Scientist: The target is a protein tyrosine phosphatase from a bdelloid rotifer: MNDISVETHESIDAARIAYLKDQMDVEDEELIYLNRILKLQYKRRELILNRNTPSVIIDNFLYQSDINDARNMNLLNKLGIRHIINTCNISLPKLITEKFNVLWINVVDDSNKNIAQYFYKTNDFLSSCKEKNEKVLVHCQMGISRSSSIILAYLIKYHHDSLFDAYDNLLNRHLFAAPNYRFFIQLIRYEKELHQIRTT

The starting design is a 73-residue minibinder: METPKEKFAKELIKEMREDIKKAKKTGEVSSEFVFEFLEMHNFLDVMKDDVGIDSKELEDLMQEFDELVDSSN

In silico complex, binder last:
Amino acid sequence: MNDISVETHESIDAARIAYLKDQMDVEDEELIYLNRILKLQYKRRELILNRNTPSVIIDNFLYQSDINDARNMNLLNKLGIRHIINTCNISLPKLITEKFNVLWINVVDDSNKNIAQYFYKTNDFLSSCKEKNEKVLVHCQMGISRSSSIILAYLIKYHHDSLFDAYDNLLNRHLFAAPNYRFFIQLIRYEKELHQIRTT
Amino acid sequence: METPKEKFAKELIKEMREDIKKAKKTGEVSSEFVFEFLEMHNFLDVMKDDVGIDSKELEDLMQEFDELVDSSN
């Protein structure tokens, strides 16, 4: 009898939940919430994939992309982008960093890393750009996990009451948005922190 | 003599590589493929220390995936 046939995609939700609880030092309520959030991806599984560059997250302000767009001087100039948050573990070319105001958040590509430690810094940067009415691009290597996490931290602070609603909205603008599970837990905890501040 | 977790991880990696190979051959990258691939990668990333998968192997899989998604536009 081969155990492996039982543990593939058919049993992933149950095995995934039990494993994540054991491995990630998370609470049951956090996993229930994460599971509910991940259903937002699932309900979109039949949508046509269209990788348009960059995604407009907030009209006339906030854009999201991979590293290729962040290196494209002509595209950045055409969009009127003045500021860039680089969430890659690799810096942008000197030509870009000399012409654009770049905040480099050197997040190592290991999912065990703490991205939440940057949320205050990136939210202050984004808020400053918004006050100046100046456009900003947030990117990582693929435009999937790190950049989405930074954008979600901004959206739950300034635009939505919950991570669930922020992520639902983000997926409508950038279907590729998929923070890794540890980053999602950090976002869930950040939402809780923000709610505690609001109620004190 | 593999543990059940080691065998499971190997089959996930094999499935991810087969899915990439199939998508390269057909030229079709669906939202379902993207989300399922990312889910498998997330699960492997969480379990990697238990089963001895190094970060480079996971990084290489994500690089292949990224190249595939970029070329399918």

Where does it sit?

Colleague: Its second helix supplies most of the interface, running from target Arg45 and Leu175 past Tyr181 to Arg16, Tyr19 and Gln23. Its third helix meets target Met142, Phe176 and Arg51. These structures and all the outcomes are computed predictions, untested by experiment. Each trial is compared with the best design so far, the reference.

Scientist: The first trial pairs E11L with V69A. Binder Glu11 in helix 1 has no steady target contact, and Val69 in helix 3 rests on target Phe176. Is that favourable?

Colleague: No, it is predicted to be very unfavourable, with no reliable placement of the binder. Alanine may cover Phe176 too poorly, but either swap could be responsible.

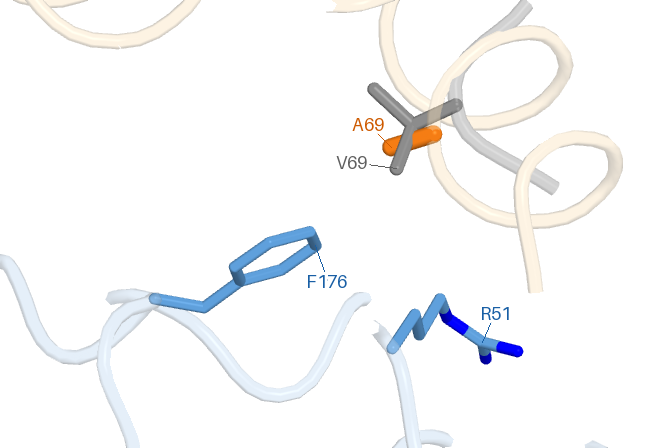
V69A is overlaid on the reference pose near target Arg51 and Phe176, with the old side chain gray, the new one orange and target residues blue. Throughout, dashed lines are the polar contacts of just the one model drawn; the discussion ignores those that don't recur across predictions.

Scientist: Binder Leu38 in helix 2 lies against target Ile144. Does L38I make the binder less sticky?

Colleague: Yes, less sticky in the prediction, and its position is uncertain. Isoleucine branches closer to the backbone, which may suit this spot less well.

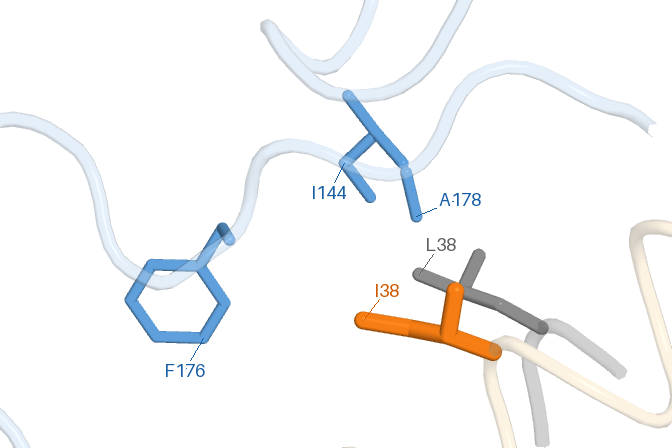
L38I is shown with target Ile144, Phe176 and Ala178.

Scientist: In helix 2, Glu39 forms a salt bridge with target Arg16 near Asp13, while Phe43 contacts target Arg16 and Tyr19. After E39Q and F43Y, how well does it bind?

Colleague: Far less well, the model predicts, and no convincing complex emerges. Tyrosine's hydroxyl may be hard to accommodate, though its effect cannot be separated from glutamine's.

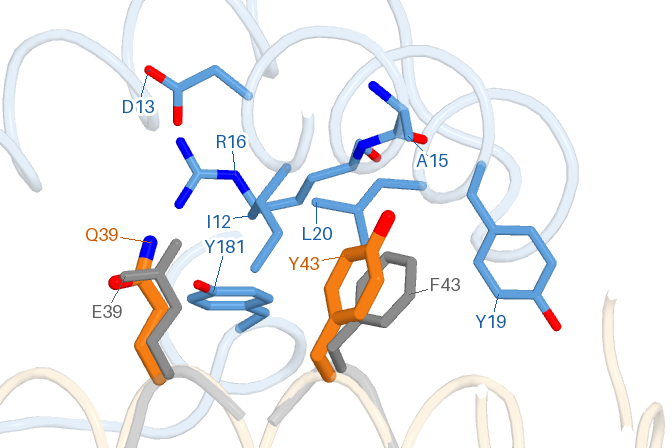
F43Y and E39Q are overlaid on the reference pose near target Asp13, Arg16 and Tyr19.

Scientist: Binder Phe8 in helix 1 has no steady target partner, and Phe65 in helix 3 grazes target Ile144. Do F8I and F65L reduce binding?

Colleague: Yes, predicted binding falls sharply, leaving the arrangement unclear. The rings may support the binder's own fold.

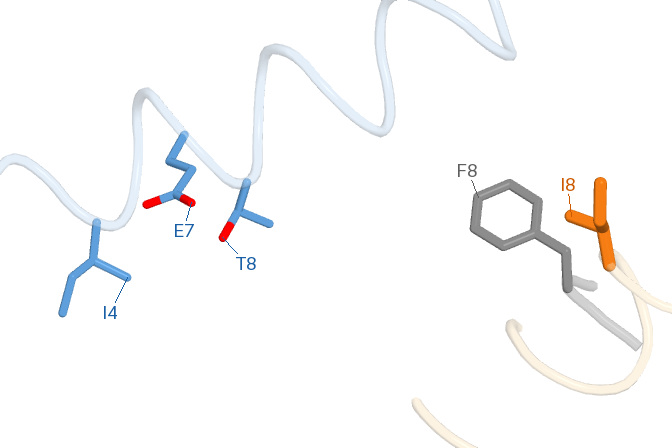
F8I is shown with target Ile4, Glu7 and Thr8.

Scientist: Do E39S and D66E impair binding? Binder Glu39 pairs with target Arg16, and Asp66 in helix 3 leans on target Met142.

Colleague: Yes, modelled binding is impaired. One side chain shrinks and the other lengthens, but without a dependable structure the cause stays open.

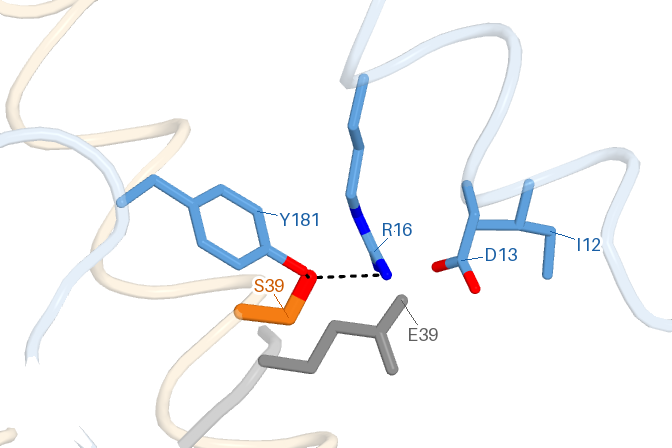
E39S is shown with target Ile12, Asp13, Arg16 and Tyr181.

Scientist: Binder Val34 in helix 2 brushes target Leu49. Asp70 in helix 3 bridges to target Arg51, close to the target's Asp66. How do V34K and D70V change affinity?

Colleague: They are expected to lower it greatly, and the binder finds no clear seat. Lysine's charge beside a hydrophobic residue is one possible cost.

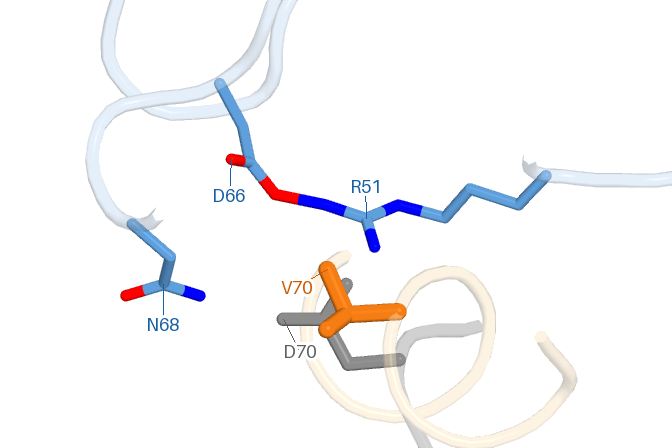
D70V is overlaid on the reference pose near target Arg51, Asp66 and Asn68.

Scientist: Neither Pro4 nor Lys7 in helix 1 steadily touches the target. Are P4D and K7L favourable?

Colleague: No, the prediction is strongly unfavourable, with no trustworthy docking. The contacts do not explain this.

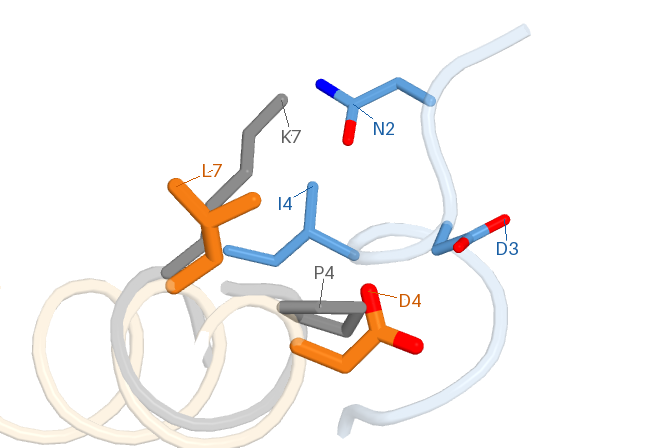
P4D and K7L are overlaid on the reference pose near target Asn2, Asp3 and Ile4.

Scientist: In helix 2, Phe35 sits against target Gln41 and Leu175, while Met40 lacks a steady partner. With F35L and M40R, is the binder less sticky?

Colleague: Yes, much less sticky as modelled, and its placement is unresolved. Losing the ring's broad surface could hurt, as could adding a charge.

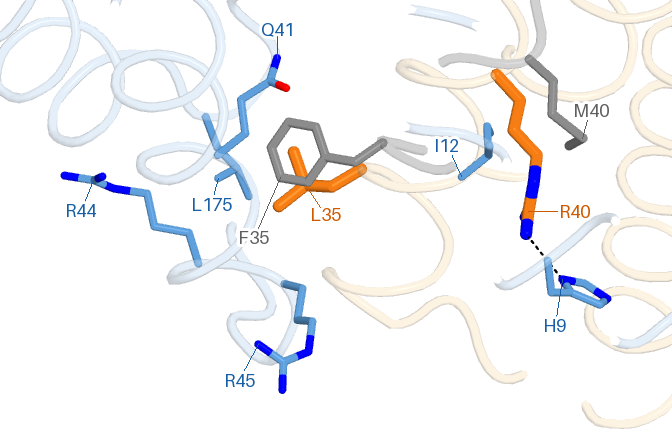
F35L and M40R are shown with target Ile12, Gln41, Arg45 and Leu175.

Scientist: Binder Phe43 still contacts target Arg16 and Tyr19, and Asp70 pairs with target Arg51. After F43L and D70S, how well does it bind?

Colleague: Better, by prediction, so this becomes the reference. Leu43 nestles against target Ile12, Ala15 and Arg16, while Ser70 only skims target Arg51, Asp66 and Asn68. Binder Phe8 and Phe65 now pack against target Ala15 and Ile144, respectively. Leucine may fit the target helix better, and serine may relieve repulsion from target Asp66, but neither earns the credit alone.

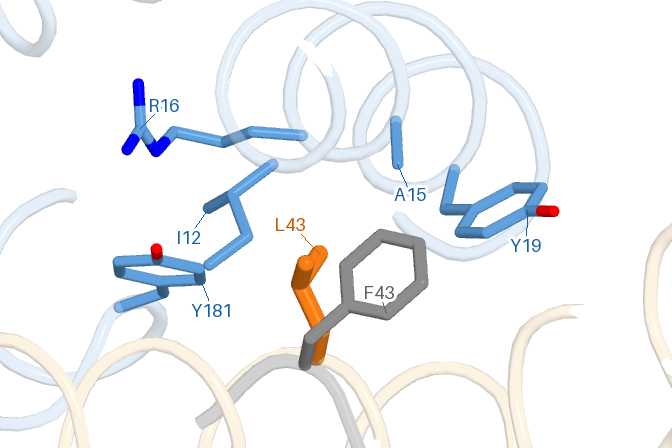
F43L is shown with target Ile12, Ala15, Arg16 and Tyr19.

Scientist: Binder Asn42 in helix 2 lies on target Asn180 and Tyr181, hydrogen bonding to the latter's backbone. Does N42D reduce binding?

Colleague: Yes, computed binding drops steeply, with no settled pose. Aspartate is similar in size, so the likely problem is pressing a negative charge against a site suited to a neutral amide.

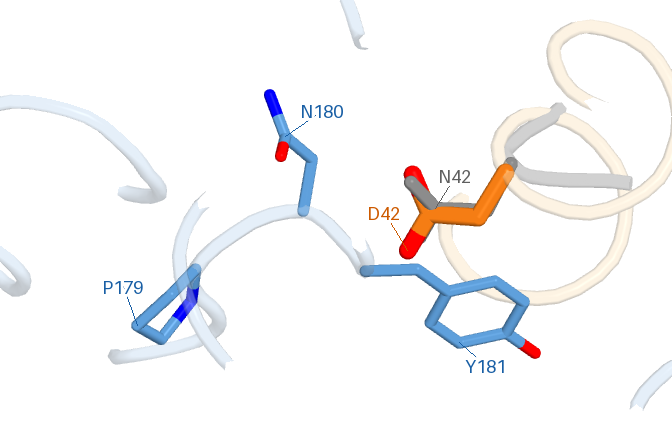
N42D is overlaid on the reference pose near target Pro179, Asn180 and Tyr181.

Scientist: In helix 2, Glu39 pairs with target Arg16, and Asp50 hydrogen bonds to target Gln23. Do E39D and D50Y impair binding?

Colleague: Yes, predicted binding suffers. Asp39 keeps the salt bridge and adds a hydrogen bond to target Tyr181, but Tyr50 finds no lasting partner. Binder Lys5 and Phe8 lose their packing, and Asn42 its bond to the target backbone. Together, these losses may outweigh the gain.

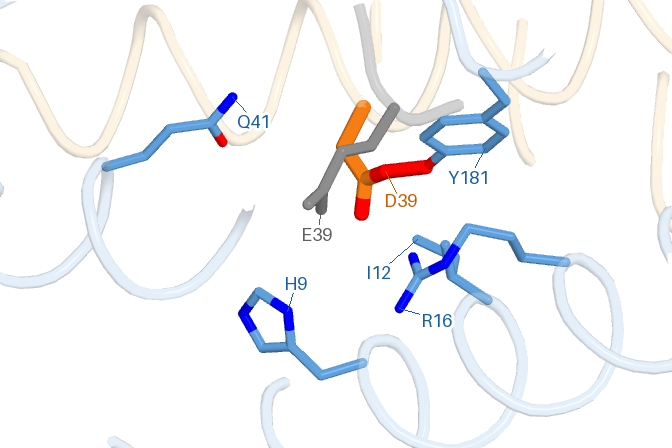
E39D is shown with target His9, Arg16 and Tyr181.

Scientist: Binder Glu36 in helix 2 has no steady contact, and the terminal Asn73 just reaches target Asn68 and Asp69. How do E36D and N73H change affinity?

Colleague: Predicted affinity is about unchanged, so the reference stays. Asp36 hydrogen bonds to target His9, and both it and binder Glu32 gain salt bridges to target Arg45. His73 has no regular partner, and Asn42 loses its bond to the target backbone. The new polar contacts may barely repay the cost of shedding water.

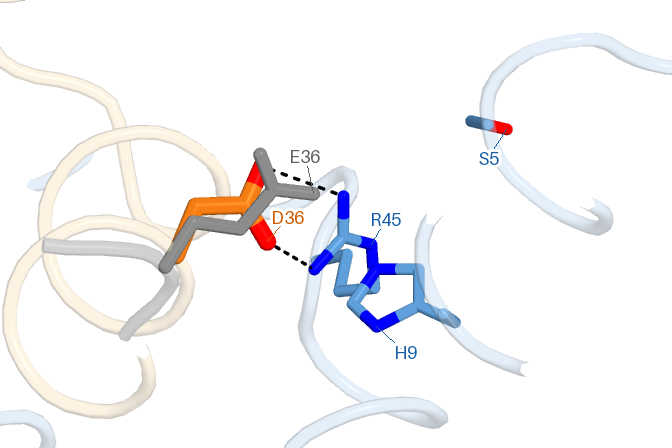
E36D is shown with target Ser5, His9 and Arg45.

Scientist: Binder Val46 in helix 2 touches target Tyr19 and Gln23. Is V46L favourable?

Colleague: Yes, it is predicted to be favourable and joins the reference. Leu46 reaches target Arg16, Tyr19, Leu20 and Arg182, and its backbone hydrogen bonds to Gln23. Binder Asp50 gains packing and a hydrogen bond with target Tyr19. The longer side chain probably fills the space better, outweighing the loss of Phe8's contact with target Ala15 and Asn42's bond to target Tyr181.

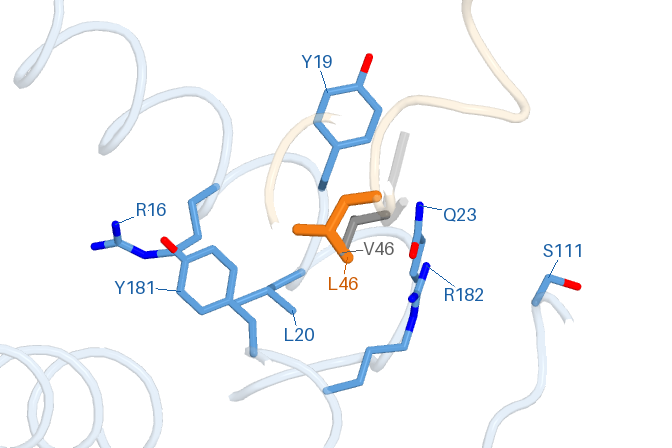
V46L is shown with target Arg16, Tyr19, Leu20, Gln23 and Arg182.

Scientist: In helix 2, Ser31 hydrogen bonds to target Arg44's backbone and touches Arg45 and Leu175. Binder Glu39 now bonds to target His9 and lies on Ile12, near Asp13. With S31L and E39M, is the binder less sticky?

Colleague: No, it is modelled as stickier, and both swaps carry forward. Leu31 contacts target Arg44, Arg45, Leu47, Leu49 and Leu175, with a backbone hydrogen bond to Leu47. Met39 rests on target His9 and Ile12. Binder Glu15 gains contact with target Ile4, while Val69 loses a backbone bond to target Arg51. Better hydrophobic coverage and less repulsion from Asp13 are plausible reasons, though each swap's share is unknown.

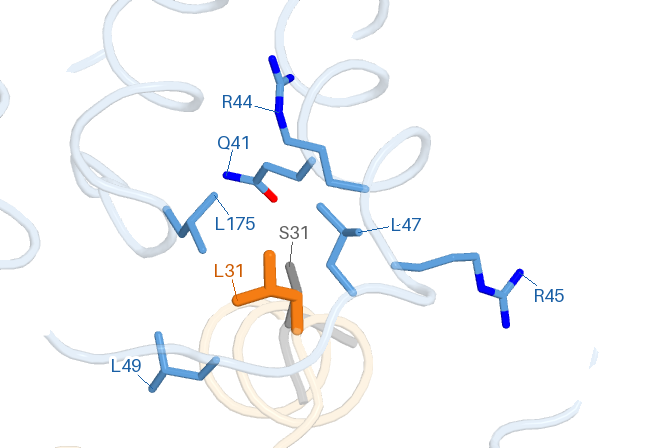
S31L is shown with target Arg44, Arg45, Leu47, Leu49 and Leu175.

Scientist: Binder Phe35 now meets target Gln41 and Phe176. After F35L alone, how well does it bind?

Colleague: Less well, according to the prediction. Leu35 touches target Gln41 and Arg45 but leaves Phe176, and binder Val29 and Leu31 lose their backbone bonds to target Leu49 and Leu47. The aromatic ring probably helps seat this whole stretch.

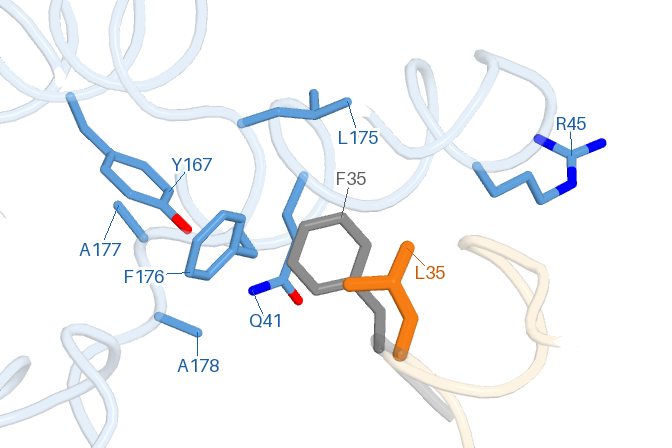
F35L is shown with target Gln41, Arg45 and Phe176.

Scientist: Do F35E and D45N impair binding? Phe35 has those same partners, while Asp45 in helix 2 hydrogen bonds to target Ser111 and pairs with Arg182.

Colleague: Yes, computed binding is severely impaired, with no credible pose. Glutamate puts a charge where a ring packed, and asparagine cannot keep the salt bridge. Either could matter.

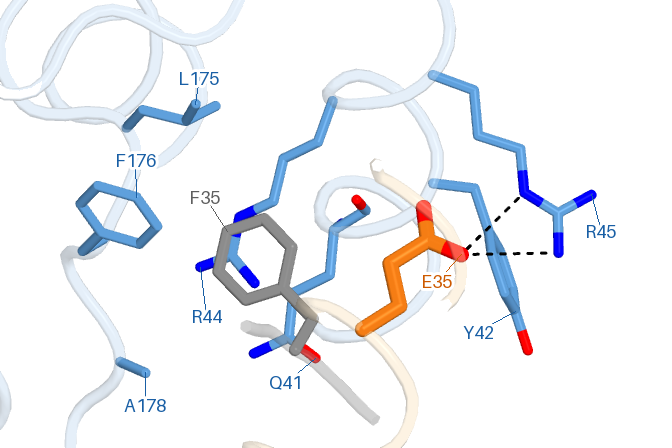
F35E is shown with target Gln41, Leu175 and Phe176.

Scientist: Val29, in a binder loop, lies against target Leu49, their backbones hydrogen bonded. How does V29Y change affinity?

Colleague: It is expected to stay about the same, so the swap is not kept. Tyr29 still touches Leu49, and binder Val34 gains target Phe176. However, binder positions 29 and 31 lose their backbone bonds, and Leu31 loses packing with target Arg44 and Leu47. The changes may cancel.

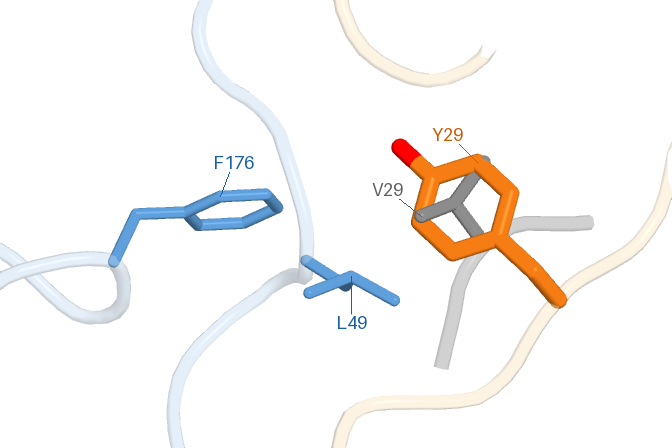
V29Y is shown with target Leu49 and Phe176.

Scientist: Which design is best overall?

Colleague: The one carrying S31L, E39M, F43L, V46L and D70S, with a confidently modelled interface and far better predicted binding than the start: METPKEKFAKELIKEMREDIKKAKKTGEVSLEFVFEFLMMHNLLDLMKDDVGIDSKELEDLMQEFDELVSSSN

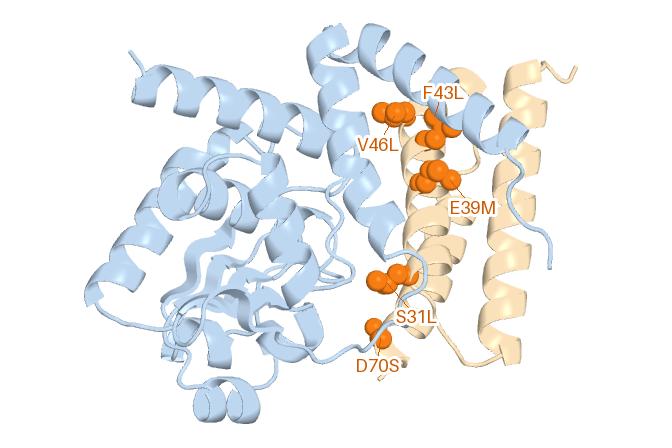
The final complex shows the target in pale blue and the binder in pale orange, with side chains changed from the start as orange spheres.

Scientist: What does this target want from a binder?

Colleague: The predictions favour a well-fitted hydrophobic face on helix 2. Leu31 covers target Leu47, Leu49 and Leu175, aromatic Phe35 meets target Phe176, Met39 and Leu43 share target Ile12, and Leu46 reaches target Tyr19 and Leu20. Single swaps support Phe35, Leu38, Leu46 and a neutral Asn42 beside target Tyr181, whereas the gains at 31, 39, 43 and 70 come only in pairs.

Around that face, the favoured design keeps backbone bonds to target Leu47 and Leu49, an acidic Asp45 for target Ser111 and Arg182, and Asp50 for target Tyr19. Helix 3 adds Met62 on target Met142 and Val69 on target Phe176.

The predictions argue against a negative charge at binder position 42, isoleucine at 38 and removing the ring at 35. Extra salt bridges need not help, and residues with little target contact are not automatically safe to change.